The target is a bacterial DUF4145 domain-containing protein: MQGVMLGQLNTLKHDIENDLIFNLEKQTIGSVVADFLSLAKVSIEEKNKDVAAVLASAAIEDALKRYALLNGLEISEKKMDEVVNAIKSVGLLKGPQASLLSAYVKTRNKAFHAEWDNLETPEVKSLISFTEEFILKNLS

The starting binder is a nanobody: QVQLQESGGGLVQPGGSLRLSCAASGTTFPPPLLGWYRQAPGKERELVASIDIKGNTYYAESVEGRFTISRDNVKNTLYLQMNSLKPEDTAMYYCRDFNDNSWGQGTQVTVSS

A model of the two together, with the target as the first chain:
Amino acid sequence: MQGVMLGQLNTLKHDIENDLIFNLEKQTIGSVVADFLSLAKVSIEEKNKDVAAVLASAAIEDALKRYALLNGLEISEKKMDEVVNAIKSVGLLKGPQASLLSAYVKTRNKAFHAEWDNLETPEVKSLISFTEEFILKNLS
Amino acid sequence: QVQLQESGGGLVQPGGSLRLSCAASGTTFPPPLLGWYRQAPGKERELVASIDIKGNTYYAESVEGRFTISRDNVKNTLYLQMNSLKPEDTAMYYCRDFNDNSWGQGTQVTVSS
């Protein structure tokens, strides 16, 4: 049962990520995330929580992969948990920031597993805010 | 798993006040987003208020201006100050850690003359 819904979500997520990653590569370094998060914020204002969650999830994943690449980590084809572990293993994040990242990855995983009824608008807004700060601090 | 324990519920007259507390244990770092839910008899559980680790808050329209959510990140404790209580605030109140999807057992608030 969940396998069919997860497969549909994975396909949508993949399509969104590919489009967003392509557009981000056309933009200047350090401000690439604005389109992801701007769309997520608009979706929140339009009361499309689930769309906002997908966009915010794609944004944090892209931000983490870009951060890893900028710091010389090899993360091609790696899953989100592998990227996070790679970042932590080389000491790139301090303890509090690493703990916050781990918690927000759990929120991202709810969108990935189609747990829409377990995602509230404040959770999605919190993920967007964290991702913005992460990008400003680490990718600008 | 994070364990959550609510306290501070009770019986109060309309217009009165209560302060709810929720102690979080089983974690070495303050949860990024905490909130209060309530469930009245025969109704669905609803989000009342939330607060993130930076202090950003959300309130349901029915409680805005009357309830104040706060947290102590050193003690890992979440609070809900409930003022100007009305009979429609009568419910079981639950603490939630959103990121870990953990719930407390609840504390009963009853507003009755």

The site is mostly helical. It offers nonpolar surface at Pro96, Leu100, Ala103, Tyr104, Pro122 and Phe130, hydroxyls such as Ser126 and Ser129, and a mixture of lysines and glutamates. Residues are numbered sequentially along each chain, with no antibody scheme applied.

Every structure and binding outcome here comes from computation, and none from experiment. Each round modifies the best design so far, called the reference. We begin with the starting nanobody, which has no reliably predicted position on the target.

## Round 1: P32M, S50T and N99W

These substitutions span the three binding loops, CDR1, CDR2 and CDR3, with no dependable contacts to guide us. What would you expect them to do to binding?

They are predicted to weaken it. The binder's position remains uncertain, and we cannot single out any of the three.

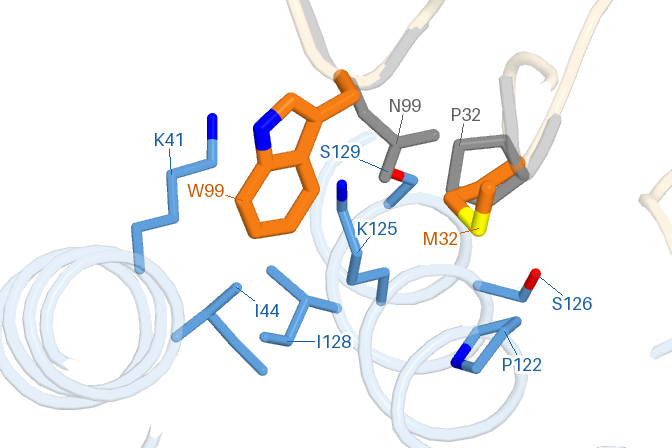
N99W and P32M, with old side chains in gray overlaid on the new pose, new ones in orange, and target residues including Pro122, Lys125 and Ser126 in blue. Throughout, dashed lines are the polar contacts of just the one model drawn; the description keeps to bonds found in a majority of the models.

## Round 2: R96Q

Back in the starting design, Arg96 in CDR3 has no known partner. Would neutral glutamine make a stronger or weaker binder?

Weaker, by prediction. With neither version placed reliably, contacts cannot tell us why.

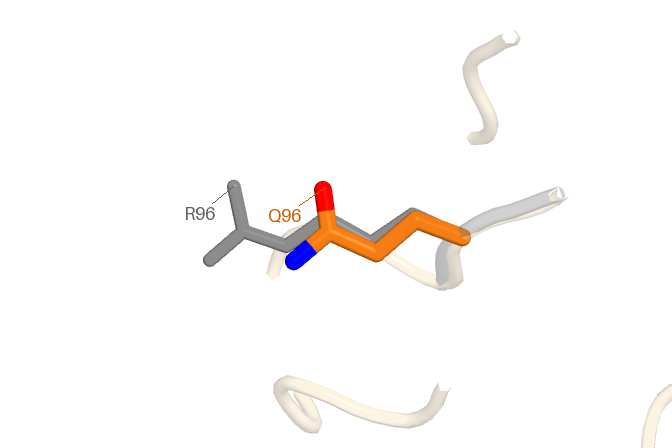
R96Q, with no target residue near enough to draw.

## Round 3: F29W

Phe29 in CDR1 also has no assignable contacts. Does enlarging it to tryptophan compromise binding?

Yes, predicted binding falls. There is still no trustworthy structure to explain the loss.

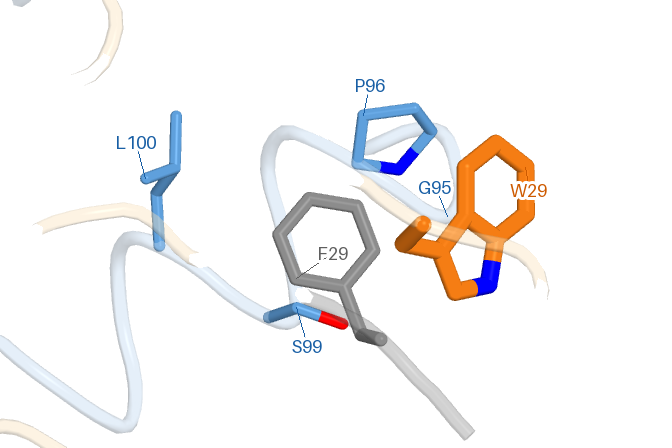
F29W beside target Gly95, Pro96, Ser99 and Leu100.

## Round 4: R96I

What would you expect if the binder's Arg96, still without a clear partner, became branched, hydrophobic isoleucine?

Binding is again predicted to weaken, and the pose stays unresolved. Both replacements remove a positive charge, but we cannot tell whether that is the cause.

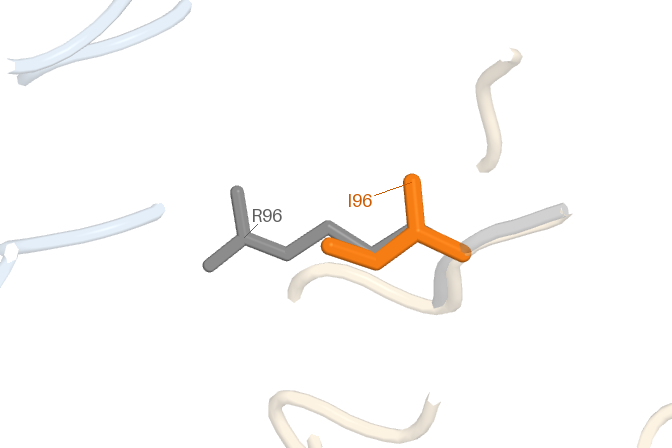
R96I, with no target residue within drawing range.

## Round 5: P32A

Pro32 in CDR1 has no established contact either. Would you call the alanine version stronger or weaker?

Stronger, the prediction says, and it becomes the reference. The binder now takes a credible pose, with its Ala32 against target Tyr104. Removing proline's ring may let the loop settle, while a methyl group suits the aromatic surface.

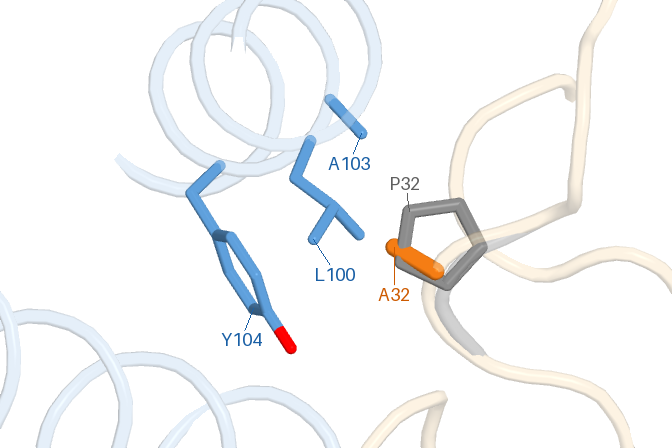
P32A beside target Leu100, Ala103 and Tyr104.

## Round 6: F29Q

In this reference, binder Phe29 rests on target Pro96. Does glutamine here compromise binding?

Yes, the predicted loss is large, and the pose becomes uncertain. Aromatic rings stack well on proline, and a flexible polar amide is probably a poor stand-in.

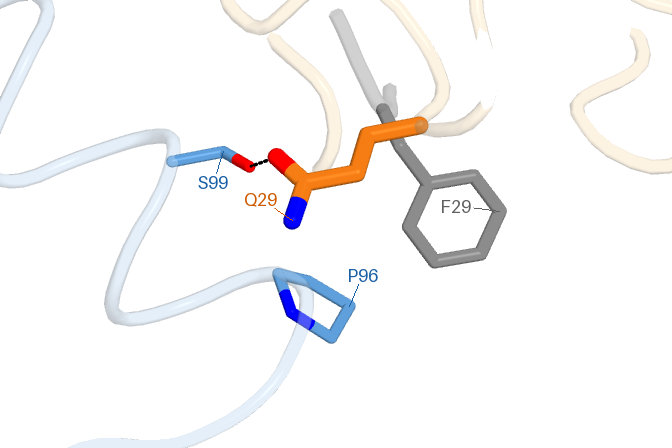
F29Q beside target Pro96 and Ser99.

## Round 7: Y58L

Tyr58 in CDR2 lies against target Pro122. What, if anything, should leucine do?

It is predicted to weaken binding greatly, leaving no dependable pose. Hydrophobicity alone seems insufficient here, perhaps because leucine offers neither a flat ring nor a polar tip.

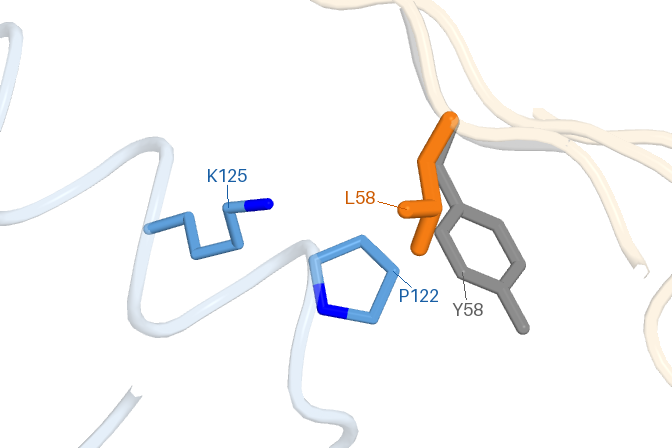
Y58L overlaid on the earlier pose, with target Pro122 and Lys125.

## Round 8: D52N

Asp52 in CDR2 hydrogen-bonds to target Ser126. Would asparagine, similar in shape but neutral, give a stronger or weaker binder?

Far weaker, as modelled, with no settled placement. Asparagine can still form hydrogen bonds, so the carboxylate's charge or its greater strength as an acceptor may matter.

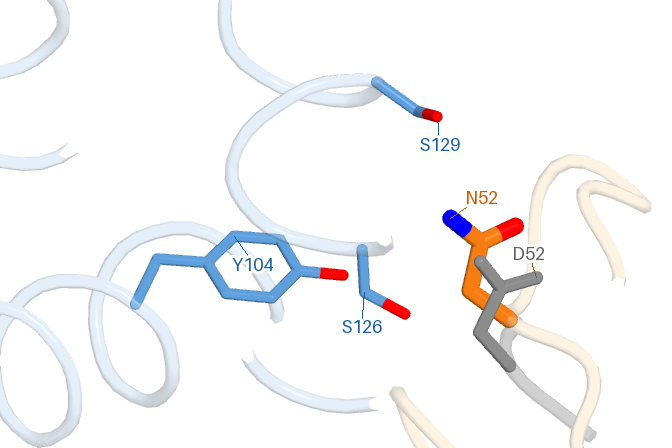
D52N beside target Tyr104, Ser126 and Ser129.

## Round 9: R96L

Binder Arg96 sits near target Lys110, putting two positive charges close together. Does uncharged leucine compromise binding?

Yes, predicted binding drops sharply, and the pose is no longer reliable. Arginine apparently supplies something that outweighs the repulsion, though this contact does not reveal what.

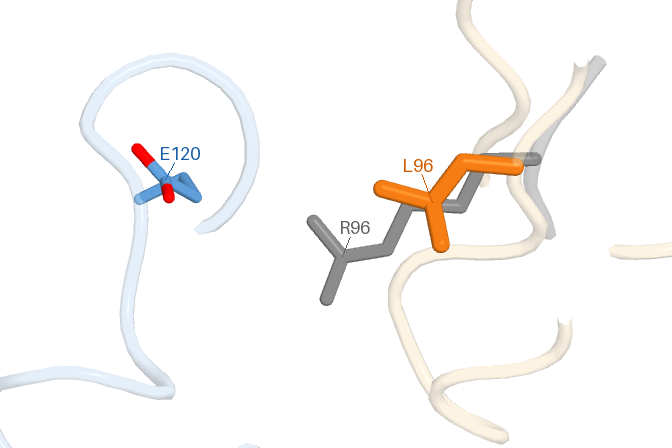
R96L beside target Glu120.

## Round 10: R96E

Now binder Arg96 becomes glutamate, opposite in charge to the neighboring target Lys110. What would you expect?

The prediction is much weaker binding, again without a clear pose, so arginine stays. One pair of charges is evidently a poor guide on a surface carrying both signs.

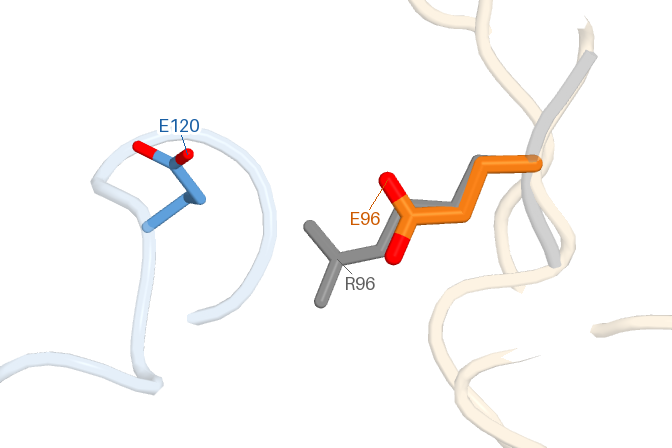
R96E overlaid on the earlier pose, with target Glu120.

## Round 11: D52T

Return to binder Asp52 and its hydrogen bond to target Ser126. Would threonine, with its hydroxyl, bind more strongly or more weakly?

Much more weakly, according to the calculation, which cannot place this variant with confidence. Two neutral polar replacements have now fared badly, suggesting a need for the carboxylate itself.

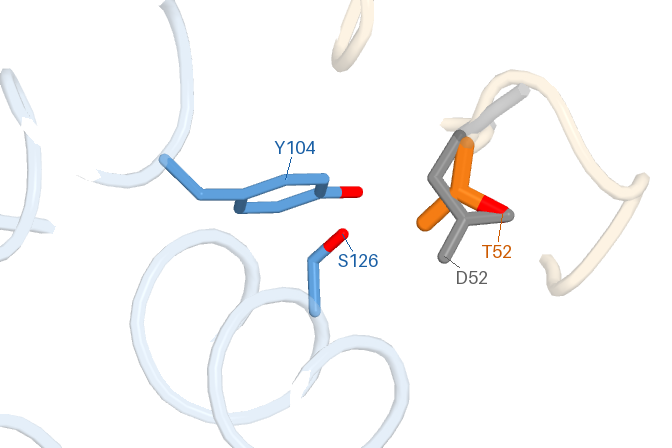
D52T overlaid on the earlier pose, with target Tyr104 and Ser126.

## Round 12: N99I

Asn99 in CDR3 touches target Ala103 and hydrogen-bonds to its backbone and to target Thr107. Does isoleucine, whose side chain can make neither bond, compromise binding?

No, predicted binding improves, and N99I joins P32A in the reference. Ile99 nestles among target Ala103, Tyr104, Lys106 and Glu123, while its backbone hydrogen-bonds to target Lys110. Broader packing probably repays the lost bonds, since even charged side chains have nonpolar stems.

Elsewhere, binder Leu33 meets target Pro122, and binder Arg96 forms a salt bridge with target Glu120, a possible clue to arginine's value. Binder Phe98 leaves target Glu120 and Glu123. Binder Asp52 loses its bond to target Ser126, so that bond alone may not explain the preference for aspartate.

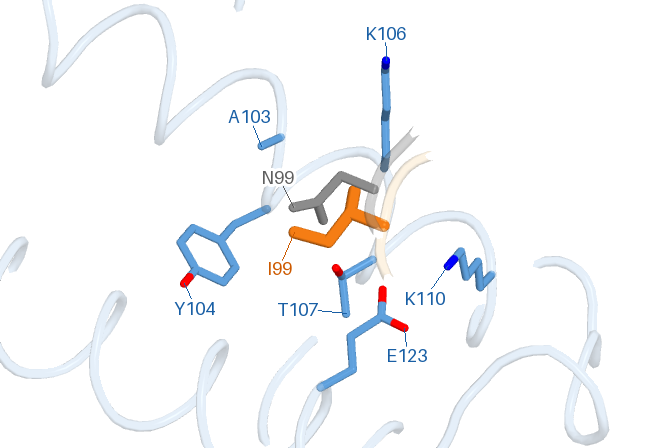
N99I among target Ala103, Tyr104, Lys106, Thr107, Lys110 and Glu123.

## Round 13: Y58D

Binder Tyr58 still leans on target Pro122. What should a small, negative aspartate do to binding?

It is predicted to strengthen it, and Y58D is carried forward. Asp58 forms a salt bridge with target Lys125. That plausibly compensates for losing the ring in a way leucine could not.

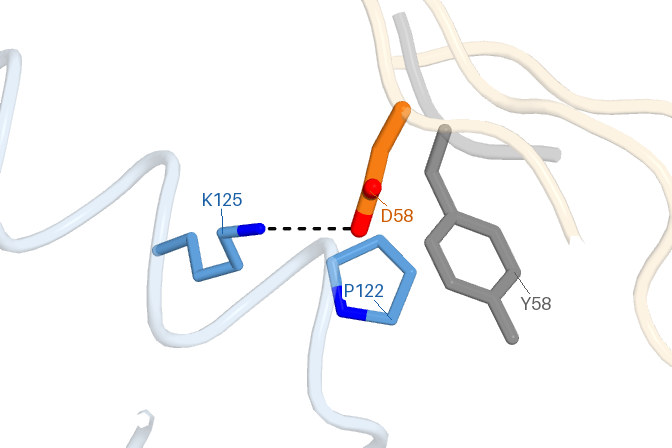
Y58D beside target Pro122 and Lys125.

## Round 14: D58L

Suppose binder Asp58, now paired with target Lys125, becomes leucine. Is the result stronger or weaker?

Far weaker in the prediction, so aspartate stays. The binder shifts, bringing Leu58 against target Arg108 and Phe112, and its framework residue Tyr37 stops packing against target Glu120. The salt bridge may help hold the binder's orientation, and new contacts in a displaced pose need not be gains.

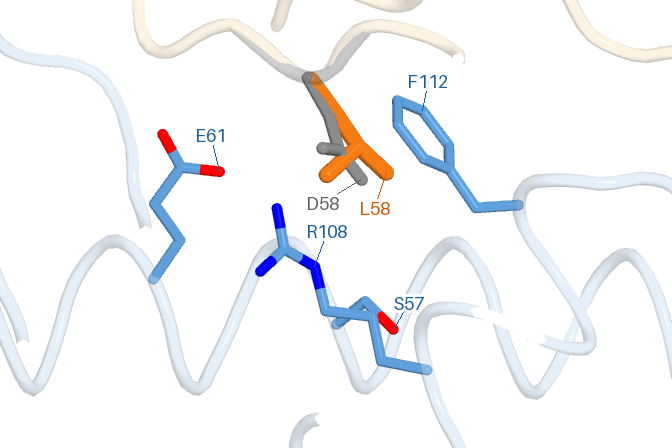
D58L with the old binder overlaid on the new pose, beside target Ser57, Glu61, Arg108 and Phe112.

## Round 15: K54F

Lys54 in CDR2 hydrogen-bonds to target Ser129 and lies along target Glu133, forming a salt bridge. Does phenylalanine compromise binding?

No, it is a predicted improvement, and K54F enters the reference. The ring contacts target Tyr104, Ser129 and Phe130, while binder Asp52 settles against target Ser126 and regains its hydrogen bond. Covering an aromatic patch is probably worth more here than polar contacts that compete with water.

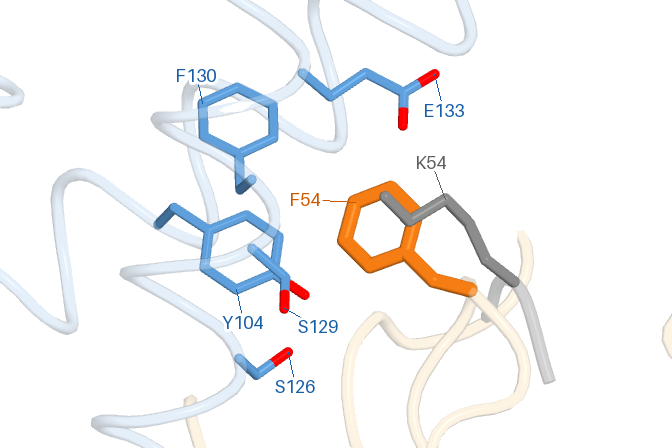
K54F among target Tyr104, Ser126, Ser129, Phe130 and Glu133.

## Round 16: D100P

Asp100 in CDR3 makes a salt bridge with target Lys106. What would you expect from proline?

Predicted binding is about the same, and the reference keeps aspartate. Pro100 only grazes that lysine. Binder Asp58 adds packing against target Lys125, and binder Phe98 trades its contacts with target Lys110 and Pro122 for one with Glu123. Binder Tyr37 loses its packing against target Glu120. The changes may cancel, or the salt bridge may contribute little.

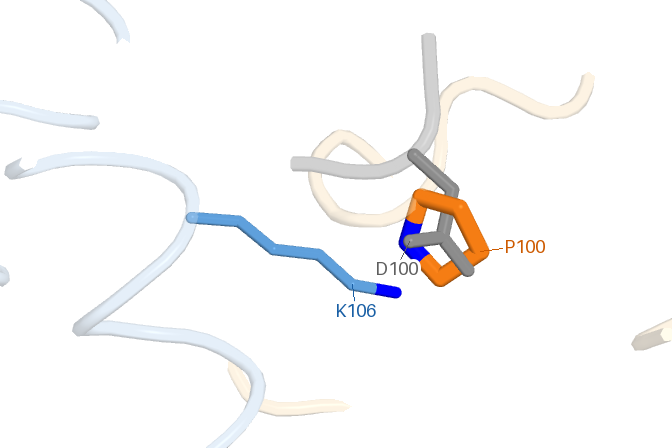
D100P beside target Lys106.

## Round 17: T28I, S50T and F98L

Thr28 in CDR1 has no consistent partner. Ser50 in CDR2 and Phe98 in CDR3 both touch target Pro122, and Phe98's backbone bonds to target Lys110. Would changing all three make a stronger or weaker binder?

Stronger, as computed, and all three are kept. Ile28 finds no lasting contact, Thr50 stays against target Pro122, and Leu98 keeps the backbone bond. Binder positions 98 and 33 both lose their packing against that proline. These contacts do not explain the gain, and no single substitution can be credited.

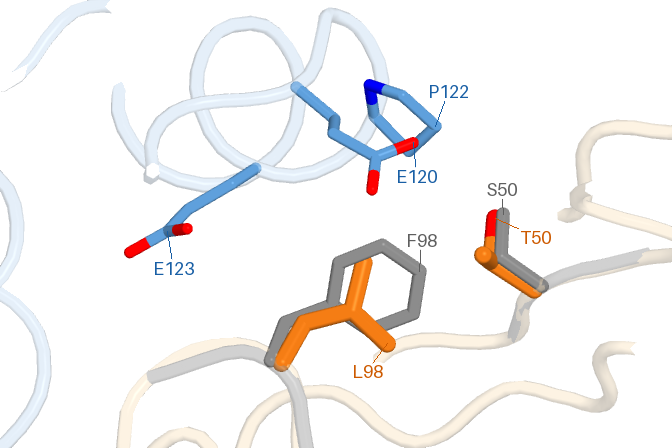
F98L and S50T beside target Glu120, Pro122 and Glu123.

## Round 18: F29W

Binder Phe29 now covers target Gly95, Pro96 and Ser99. Does tryptophan compromise binding relative to this reference?

No, predicted binding roughly matches it, and phenylalanine stays. Trp29 covers the same residues, so its extra bulk seems to add nothing. The same substitution was unfavorable in round 3, which shows how an effect can depend on the surrounding design.

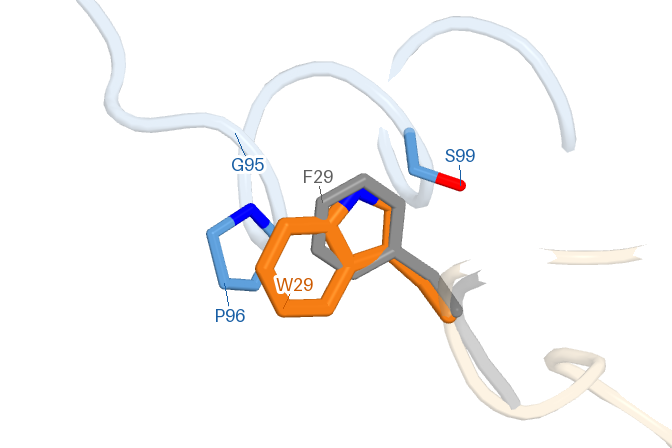
F29W beside target Gly95, Pro96 and Ser99.

## What the target asks of a binder

The best design overall comes from round 17: QVQLQESGGGLVQPGGSLRLSCAASGTIFPPALLGWYRQAPGKERELVATIDIFGNTDYAESVEGRFTISRDNVKNTLYLQMNSLKPEDTAMYYCRDLIDNSWGQGTQVTVSS

It carries T28I, P32A, S50T, K54F, Y58D, F98L and N99I. Its modelled interface is well defined, and it is predicted to bind far better than the starting nanobody.

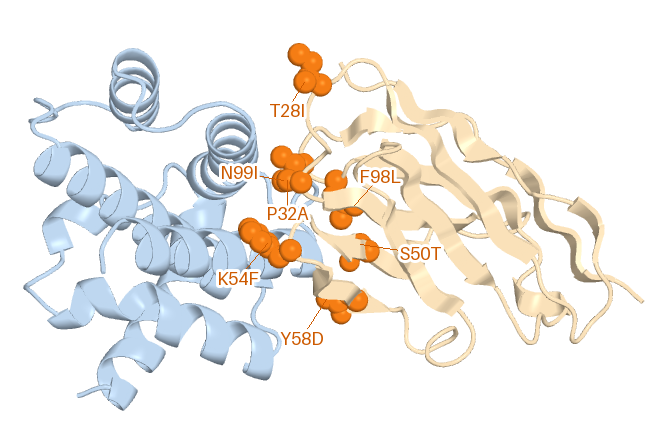
The whole final complex, with the target in pale blue, the binder in pale orange and side chains that differ from the start as orange spheres.

The predictions favor nonpolar side chains around target Tyr104: a small alanine at binder position 32, an aromatic ring at 54 that also reaches target Phe130, and isoleucine at 99. They also favor an aromatic residue at binder position 29, over target Pro96.

Alongside that packing, they favor particular charges: binder Asp52 at target Ser126, binder Asp58 opposite target Lys125, and binder Arg96 opposite target Glu120. The charge on binder Asp100 appears dispensable.

On this computed evidence, avoid glutamine at binder position 29, neutral substitutes for Asp52, leucine at 58, and replacing Arg96 merely because a target lysine lies nearby.